User: The target is an EthD domain-containing protein from Nocardioidaceae: MKVGILGSCVSRDAFGLHEDALGKPAAYFARSALASVMSPTPFTGVDLSAISSPFQRSVVAMDLEKAFVPWLETADVDLLVVDCIEERFALVVAPDGGTATRSSEFVSAGADISHCELVRPNTPDALARWTAAWARFVAAVDAAGIRERVRINRVRWATEFDGPGAEFPAFYNPQRIRRSNEFLESVHARMEQDLEPEQFWRYDDAELLAASQHQWGPAPFHYTPAFYRRFVQHVTGGPAGGPRP

The starting binder is a nanobody: QVQLVESGGGLVQPGGSLRLSCAASGFDFSQYDMNWVRQPPGKGLEWVSGISLKGDDTTYADSVEGRFTIIRDNDKKMVYLQMTSLKTEDTAVYYCAKDNGDMGGSGGPDDNGLSEGQGTQVTVSS

Computed backbone of the complex, before any changes:
Amino acid sequence: MKVGILGSCVSRDAFGLHEDALGKPAAYFARSALASVMSPTPFTGVDLSAISSPFQRSVVAMDLEKAFVPWLETADVDLLVVDCIEERFALVVAPDGGTATRSSEFVSAGADISHCELVRPNTPDALARWTAAWARFVAAVDAAGIRERVRINRVRWATEFDGPGAEFPAFYNPQRIRRSNEFLESVHARMEQDLEPEQFWRYDDAELLAASQHQWGPAPFHYTPAFYRRFVQHVTGGPAGGPRP
Amino acid sequence: QVQLVESGGGLVQPGGSLRLSCAASGFDFSQYDMNWVRQPPGKGLEWVSGISLKGDDTTYADSVEGRFTIIRDNDKKMVYLQMTSLKTEDTAVYYCAKDNGDMGGSGGPDDNGLSEGQGTQVTVSS
């Protein structure tokens, strides 16, 4: 099974946790909001040598250079899995239209962005830019003949933990969680206009709890082992620990 | 350099009132949402309230809604927390915090997107 990922740890971590069932992803495009990924204009002027991790450098480079669309044109995948967790980042828009995702890796490069516009997540402007990017995404997967291979990992930010004694960092306050989930519902509803119901991977509420013991620490998108097992079942079509359609 | 200096804390009886102030400098204040967080004795940071960069949207933790009011003054670069009907469980160090936005990486440790000040002690006790 050859799986490309446009998304985040939410779609990637199951491959590490269940390598015997999934193998490795064929490609992984992360740290990228869709409006940046699908922008026709590269973001230039960033010295990537300031980023010490080769993986982190590669991820930022792919975002800045707009590597996803060229890759898609020749992609050899059985599934293209998409999640919207990276829509939590702001966009950086240069006067020439060059667009980047404001991830911690991008910020660590130290580029001067004082002349750029910041597009805040979960705003009407962010939604408008996402919507235009989604139309370009659909056109690109149609042109590549793989629209039917797209799968949406349809998650929401958790509001509760699977057990007592864990708390979200103060940054992930109830207001931010609520607004992030409103944005996710809006973008998922828009995707439903272009994709079939069977292309959406859904989860029970119990599967979308935050894990009190997670390798990356507590966050609204750091789920329990049950979530990652359900993800494996979505990829493989295998039996779940409960009822299956 | 970002500086956030809180003041107005003190000792107050249950049912009393206090107003906390936060003076901001070293950044373009009007371009950032601002928050109040608190650290009760022996606990981690707990979010209390947030206010949008224009001041037109305010949010509160359930435990303080109806009792606390967040206010900002962009001309003076000030954030306030008006506290009324104080309870012993409101005892904490209160911090004003600049909202830097989400910068955390997926699949790795998340950075806390808040920059806190030095804090001011509020003690609610009879």

Where do they meet?

Reply: On target helices and loops rich in arginine. Binder Asp33, Asp57, Asp99 and Asp102 form salt bridges with target Arg120, Arg179, Arg176 and Arg88, respectively, while binder Leu114 rests against target Ala170 and Phe171. All structures and outcomes here are computed, not measured. Numbering is sequential along each chain, with no antibody scheme.

User: What do G108W and G113D do to the start?

Reply: The variant ranks far worse and is dropped. The binder's glycines originally graze target Trp216 and Phe171, respectively, and the mutant has no reliable placement. Crowding or lost backbone flexibility could be responsible.

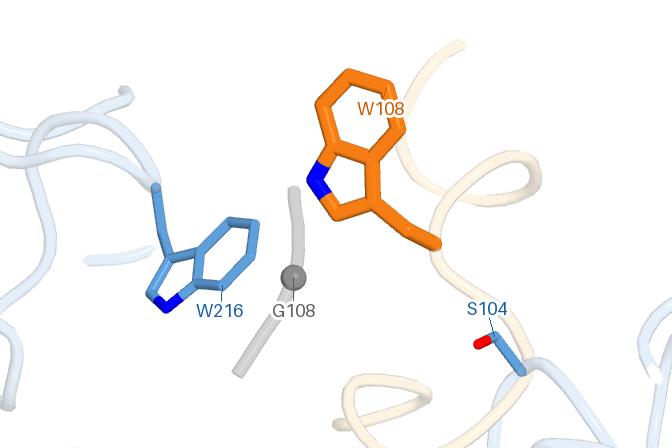
G108W is overlaid on the earlier pose near target Ser104 and Trp216, with the old side chain gray, the new orange and target residues blue. Only one of the repeated predictions is pictured each time, with dashes for its possible hydrogen bonds; the text counts only contacts that most of the models share.

User: How about D33E with L53V?

Reply: That ranks worse, so the start remains the current lead. Binder Glu33 keeps the salt bridge to target Arg120, but Val53 hardly reaches that arginine, which Leu53 lay against. The shorter side chain may sacrifice useful packing.

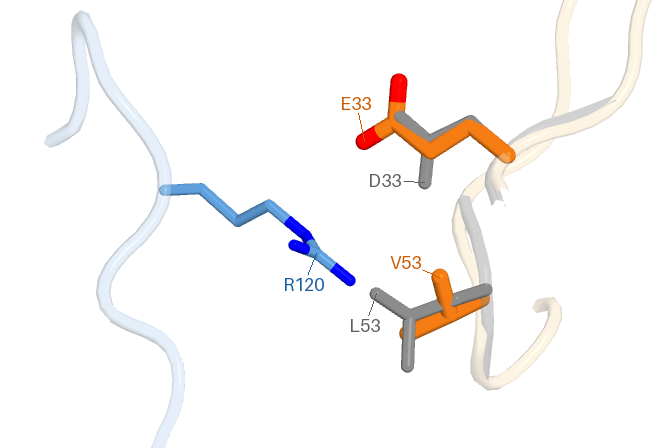
D33E and L53V are shown with target Arg120.

User: And D28T with L53Q?

Reply: This step ranks far better and becomes the current lead. Binder Gln53 preserves the packing against target Arg120 and adds a hydrogen bond that leucine's side chain cannot make. Binder position 28 has no stable contact either way, so glutamine is the likelier contributor, though it is not tested alone.

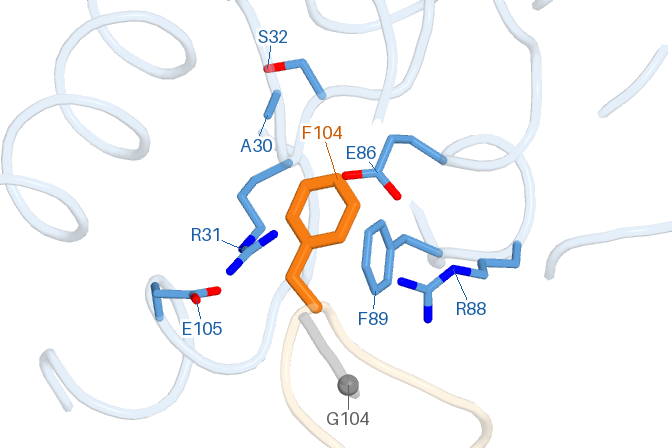
Wait: this view belongs with the pair below.

User: What about G104F with D110T?

Reply: I need to restate the sequence of steps, because this pair is made on the start and precedes D28T with L53Q. Against the start it ranks far worse and is discarded. Binder Gly104 originally hydrogen-bonds through its backbone to target Arg88, and Asp110 brushes target Tyr172. The mutant cannot be placed reliably, perhaps because the ring disturbs the loop. The current lead therefore carries only D28T and L53Q.

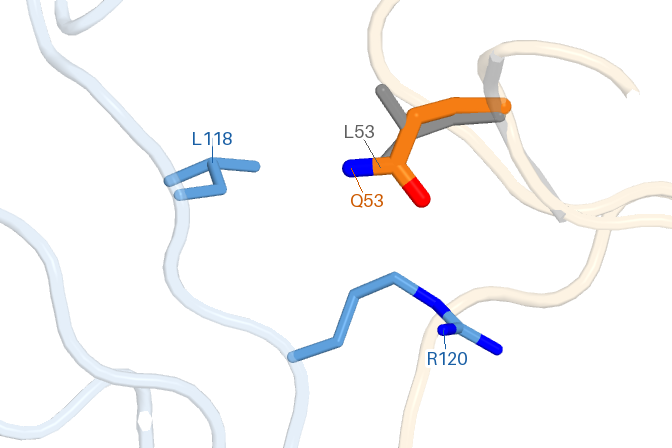
L53Q is shown with target Leu118 and Arg120.

User: What happens when Y32F and G105R are added?

Reply: The design ranks better, and both mutations carry forward. Binder Tyr32 only skims target Arg102, whereas Phe32 settles against target Leu118, a plausible hydrophobic match. Binder Arg105, like the glycine before it, makes only glancing contacts. The gain comes even though binder Lys98 approaches the like-charged target Arg102 and binder Pro109 loses its packing against target Trp216.

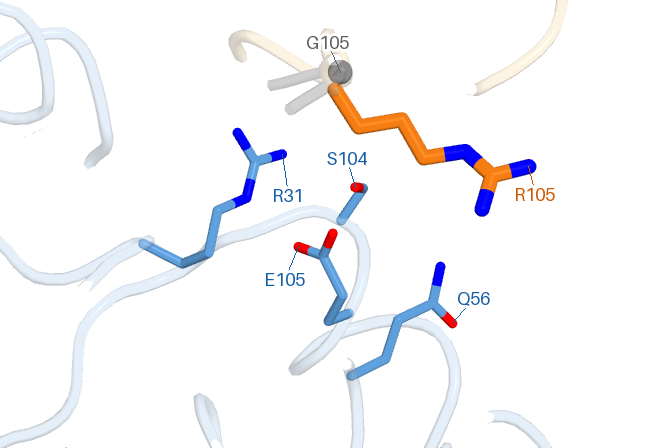
G105R is shown with target Arg31, Gln56, Ser104 and Glu105.

User: And R105G with D111G?

Reply: The ranking is about level, so the current lead stays. Binder position 105 trades its faint contacts for one with target Arg88, Gly111 grazes target Phe171 as well as Tyr172, and binder Lys98 no longer sits near target Arg102. This suggests Arg105 matters little, unless the mutations offset each other.

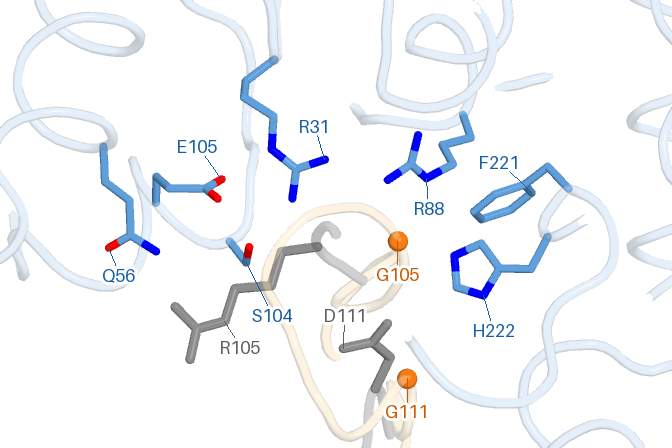
R105G and D111G appear with target residues including Arg31, Arg88, Ser104 and Glu105.

User: How does D102G with S106P fare?

Reply: It ranks worse and is set aside. Binder Asp102 pairs with target Arg88, hydrogen-bonds to Tyr172 and nestles against Phe89 and Phe171. Glycine offers only a backbone hydrogen bond to target Ser104. Binder Pro106 sits more snugly against target Trp216 than serine does, but apparently cannot compensate.

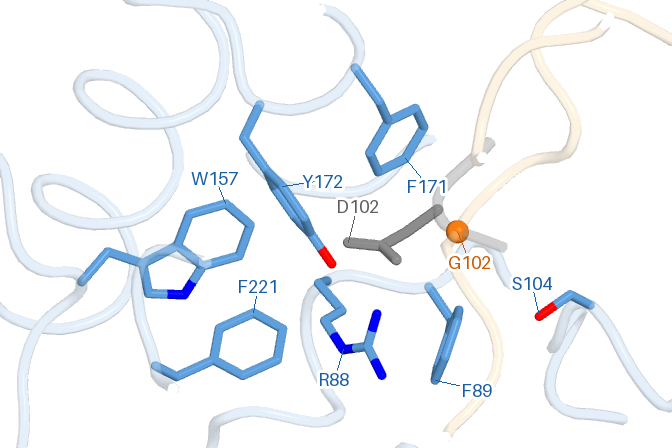
D102G appears with target residues including Arg88, Phe89, Ser104, Phe171 and Tyr172.

User: What about D110I with D111G?

Reply: This pair ranks better and joins the current lead. Binder Asp110 has no lasting contact, while Ile110 forms backbone hydrogen bonds with the backbone of target Ala170 and Phe171. Binder position 111 shifts its light touch from target Tyr172 to Pro169. Since the new bonds involve main-chain atoms, the benefit may lie in loop shape.

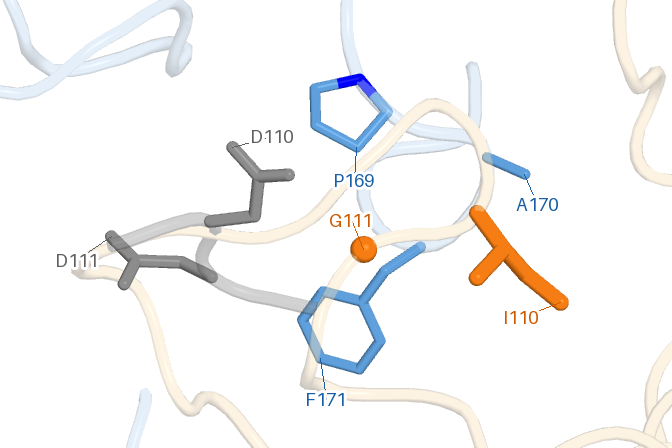
D110I and D111G are shown with target Pro169, Ala170 and Phe171.

User: And D99Y with D102F?

Reply: They rank far worse, and neither is kept. The binder loses the carboxylates that pair with target Arg176 and Arg88, and no dependable pose emerges. Bulky neutral rings probably substitute poorly for those charges.

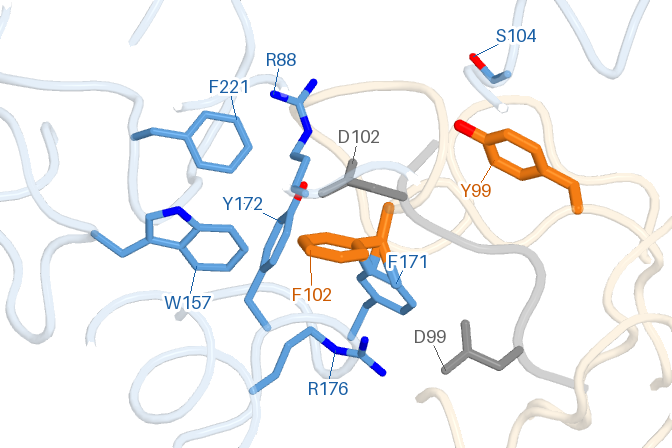
D99Y and D102F appear with target residues including Arg88, Phe171, Tyr172 and Arg176.

User: What do G104F and I110G do?

Reply: The result ranks worse, leaving the current lead in place. Binder Gly104 has only light contacts here, while Phe104 lies against target Phe221 and His222 and bonds through its backbone to Arg31 and Ser104. However, binder position 110 swaps its backbone partners, target Ala170 and Phe171, for Trp216, and binder Phe32 leaves target Leu118. The ring can fit, but the rearrangement seems costly.

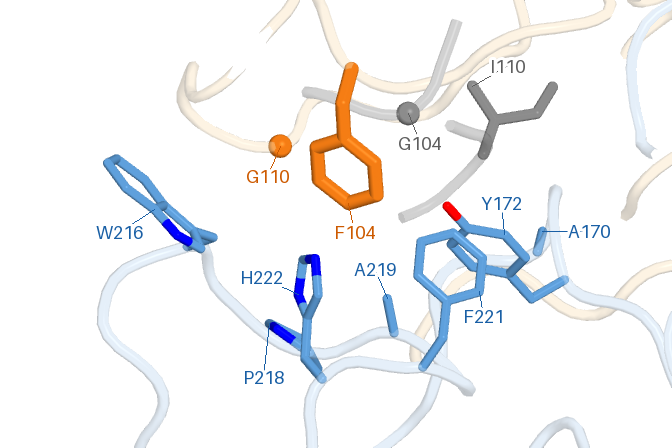
G104F and I110G appear with target residues including Ala170, Trp216, Phe221 and His222.

User: How about D33S with G101V?

Reply: This variant ranks far worse and is dropped. It has no trustworthy pose. Serine cannot reproduce binder Asp33's salt bridge to target Arg120, and valine may crowd the spot where binder Gly101 skims target Arg102 and Phe171.

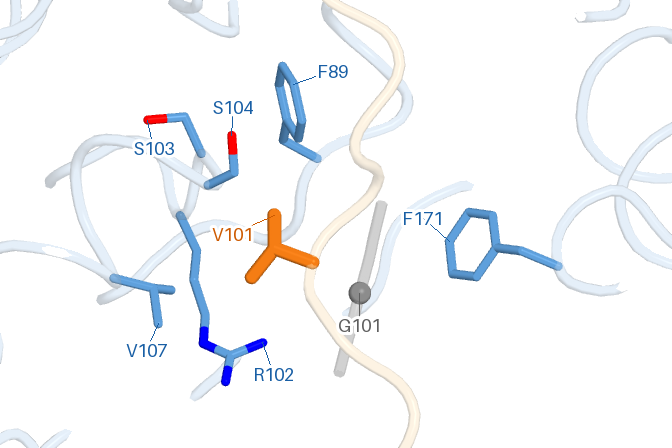
G101V appears with target residues including Phe89, Arg102 and Phe171.

User: And D99W with P109F?

Reply: The step ranks far worse, so nothing carries forward. Tryptophan removes the binder charge facing target Arg176, and replacing binder Pro109 may unsettle its backbone bond to target Ala170. Without a reliable pose, both explanations are inferences.

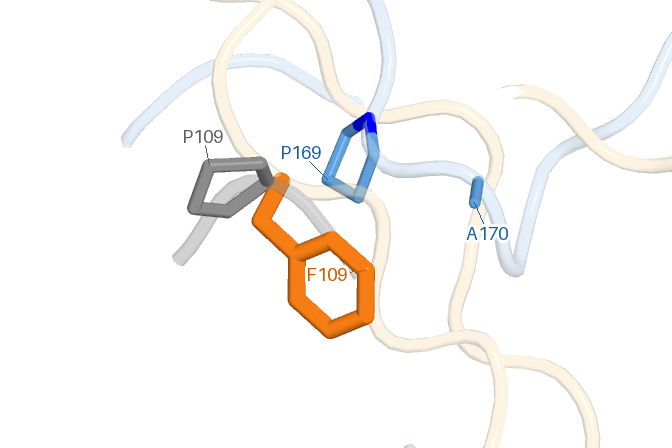
P109F is overlaid on the earlier pose near target Pro169 and Ala170.

User: What comes of F32Q with D33L?

Reply: It ranks far worse and is rejected. Binder Gln32 gives up the packing against target Leu118. Binder Leu33 meets target Arg102 and Leu118 instead of pairing with Arg120. The pose shifts, and binder Gln31 loses its hydrogen bonds to the backbone of target Ile113 and Cys116, suggesting that this stretch helps position the nanobody.

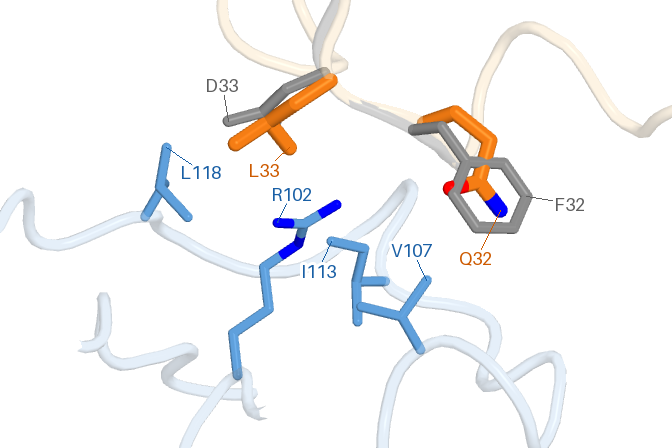
F32Q and D33L are shown with target Arg102, Val107, Ile113 and Leu118.

User: And Q31Y with F32W?

Reply: These rank worse, and the current lead holds. Binder Tyr31 keeps the bond to target Cys116 but loses the bond to Ile113 and the packing against Ser114. Binder Trp32 reaches target Arg102 as well as Leu118, while binder Ser52 and Gln53 stop packing against target Arg120. The larger rings may displace their neighbors.

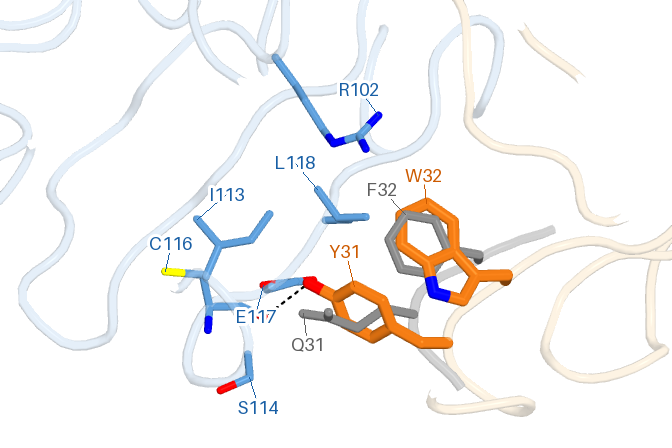
Q31Y and F32W appear with target residues including Arg102, Ile113, Cys116 and Leu118.

User: What about S52K with D99E?

Reply: The pair ranks far worse and is not retained. Binder Ser52 rests against target Arg120, whereas Lys52 brings a positive charge near target Arg179. Binder Glu99 keeps the salt bridge to target Arg176 and adds contact with Phe171, but binder Gln31's hydrogen bonds and Phe32's packing disappear. Repulsion is a plausible cause, though the longer acid may contribute.

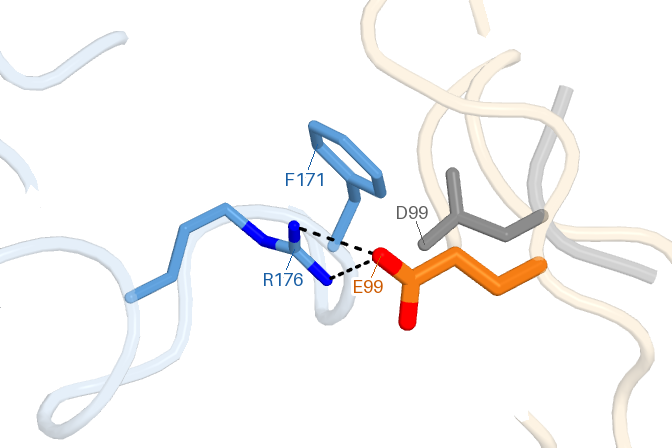
D99E is shown with target Phe171 and Arg176.

User: Which design ranks best overall?

Reply: The one carrying D28T, Y32F, L53Q, G105R, D110I and D111G. It ranks far better than the start, with a confidently predicted interface: QVQLVESGGGLVQPGGSLRLSCAASGFTFSQFDMNWVRQPPGKGLEWVSGISQKGDDTTYADSVEGRFTIIRDNDKKMVYLQMTSLKTEDTAVYYCAKDNGDMGRSGGPIGNGLSEGQGTQVTVSS

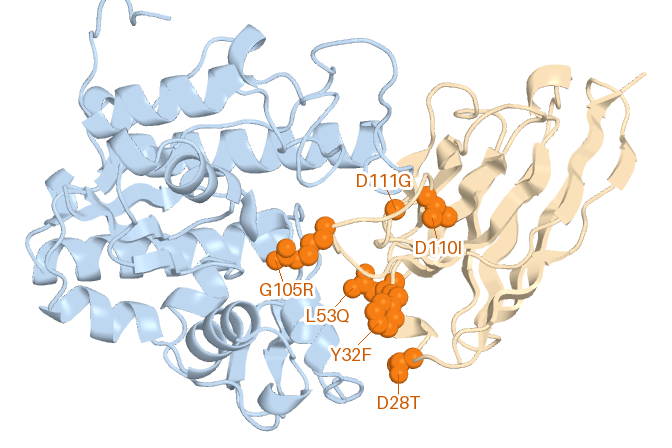
The final complex shows the target in pale blue and the binder in pale orange, with side chains that differ from the start as orange spheres.

User: What does this target want from a binder?

Reply: The predictions favor acids facing its arginines: binder Asp33 at target Arg120, Asp57 at Arg120 and Arg179, Asp99 at Arg176, and Asp102 at Arg88. They also favor hydrogen-bonding glutamines at binder positions 31 and 53, phenylalanine at 32 against target Leu118, and a backbone at 109 and 110 that pairs with target Ala170 and Phe171. Binder Trp47, Met103 and Leu114 supply further packing.

Because the mutations come in pairs, individual effects remain uncertain. Still, the predictions disfavor variants that replace binder Asp33, Asp99 or Asp102, put a positive charge at 52, enlarge 31 and 32 together, or add side chains at Gly101, Gly104, Gly108 or Gly113.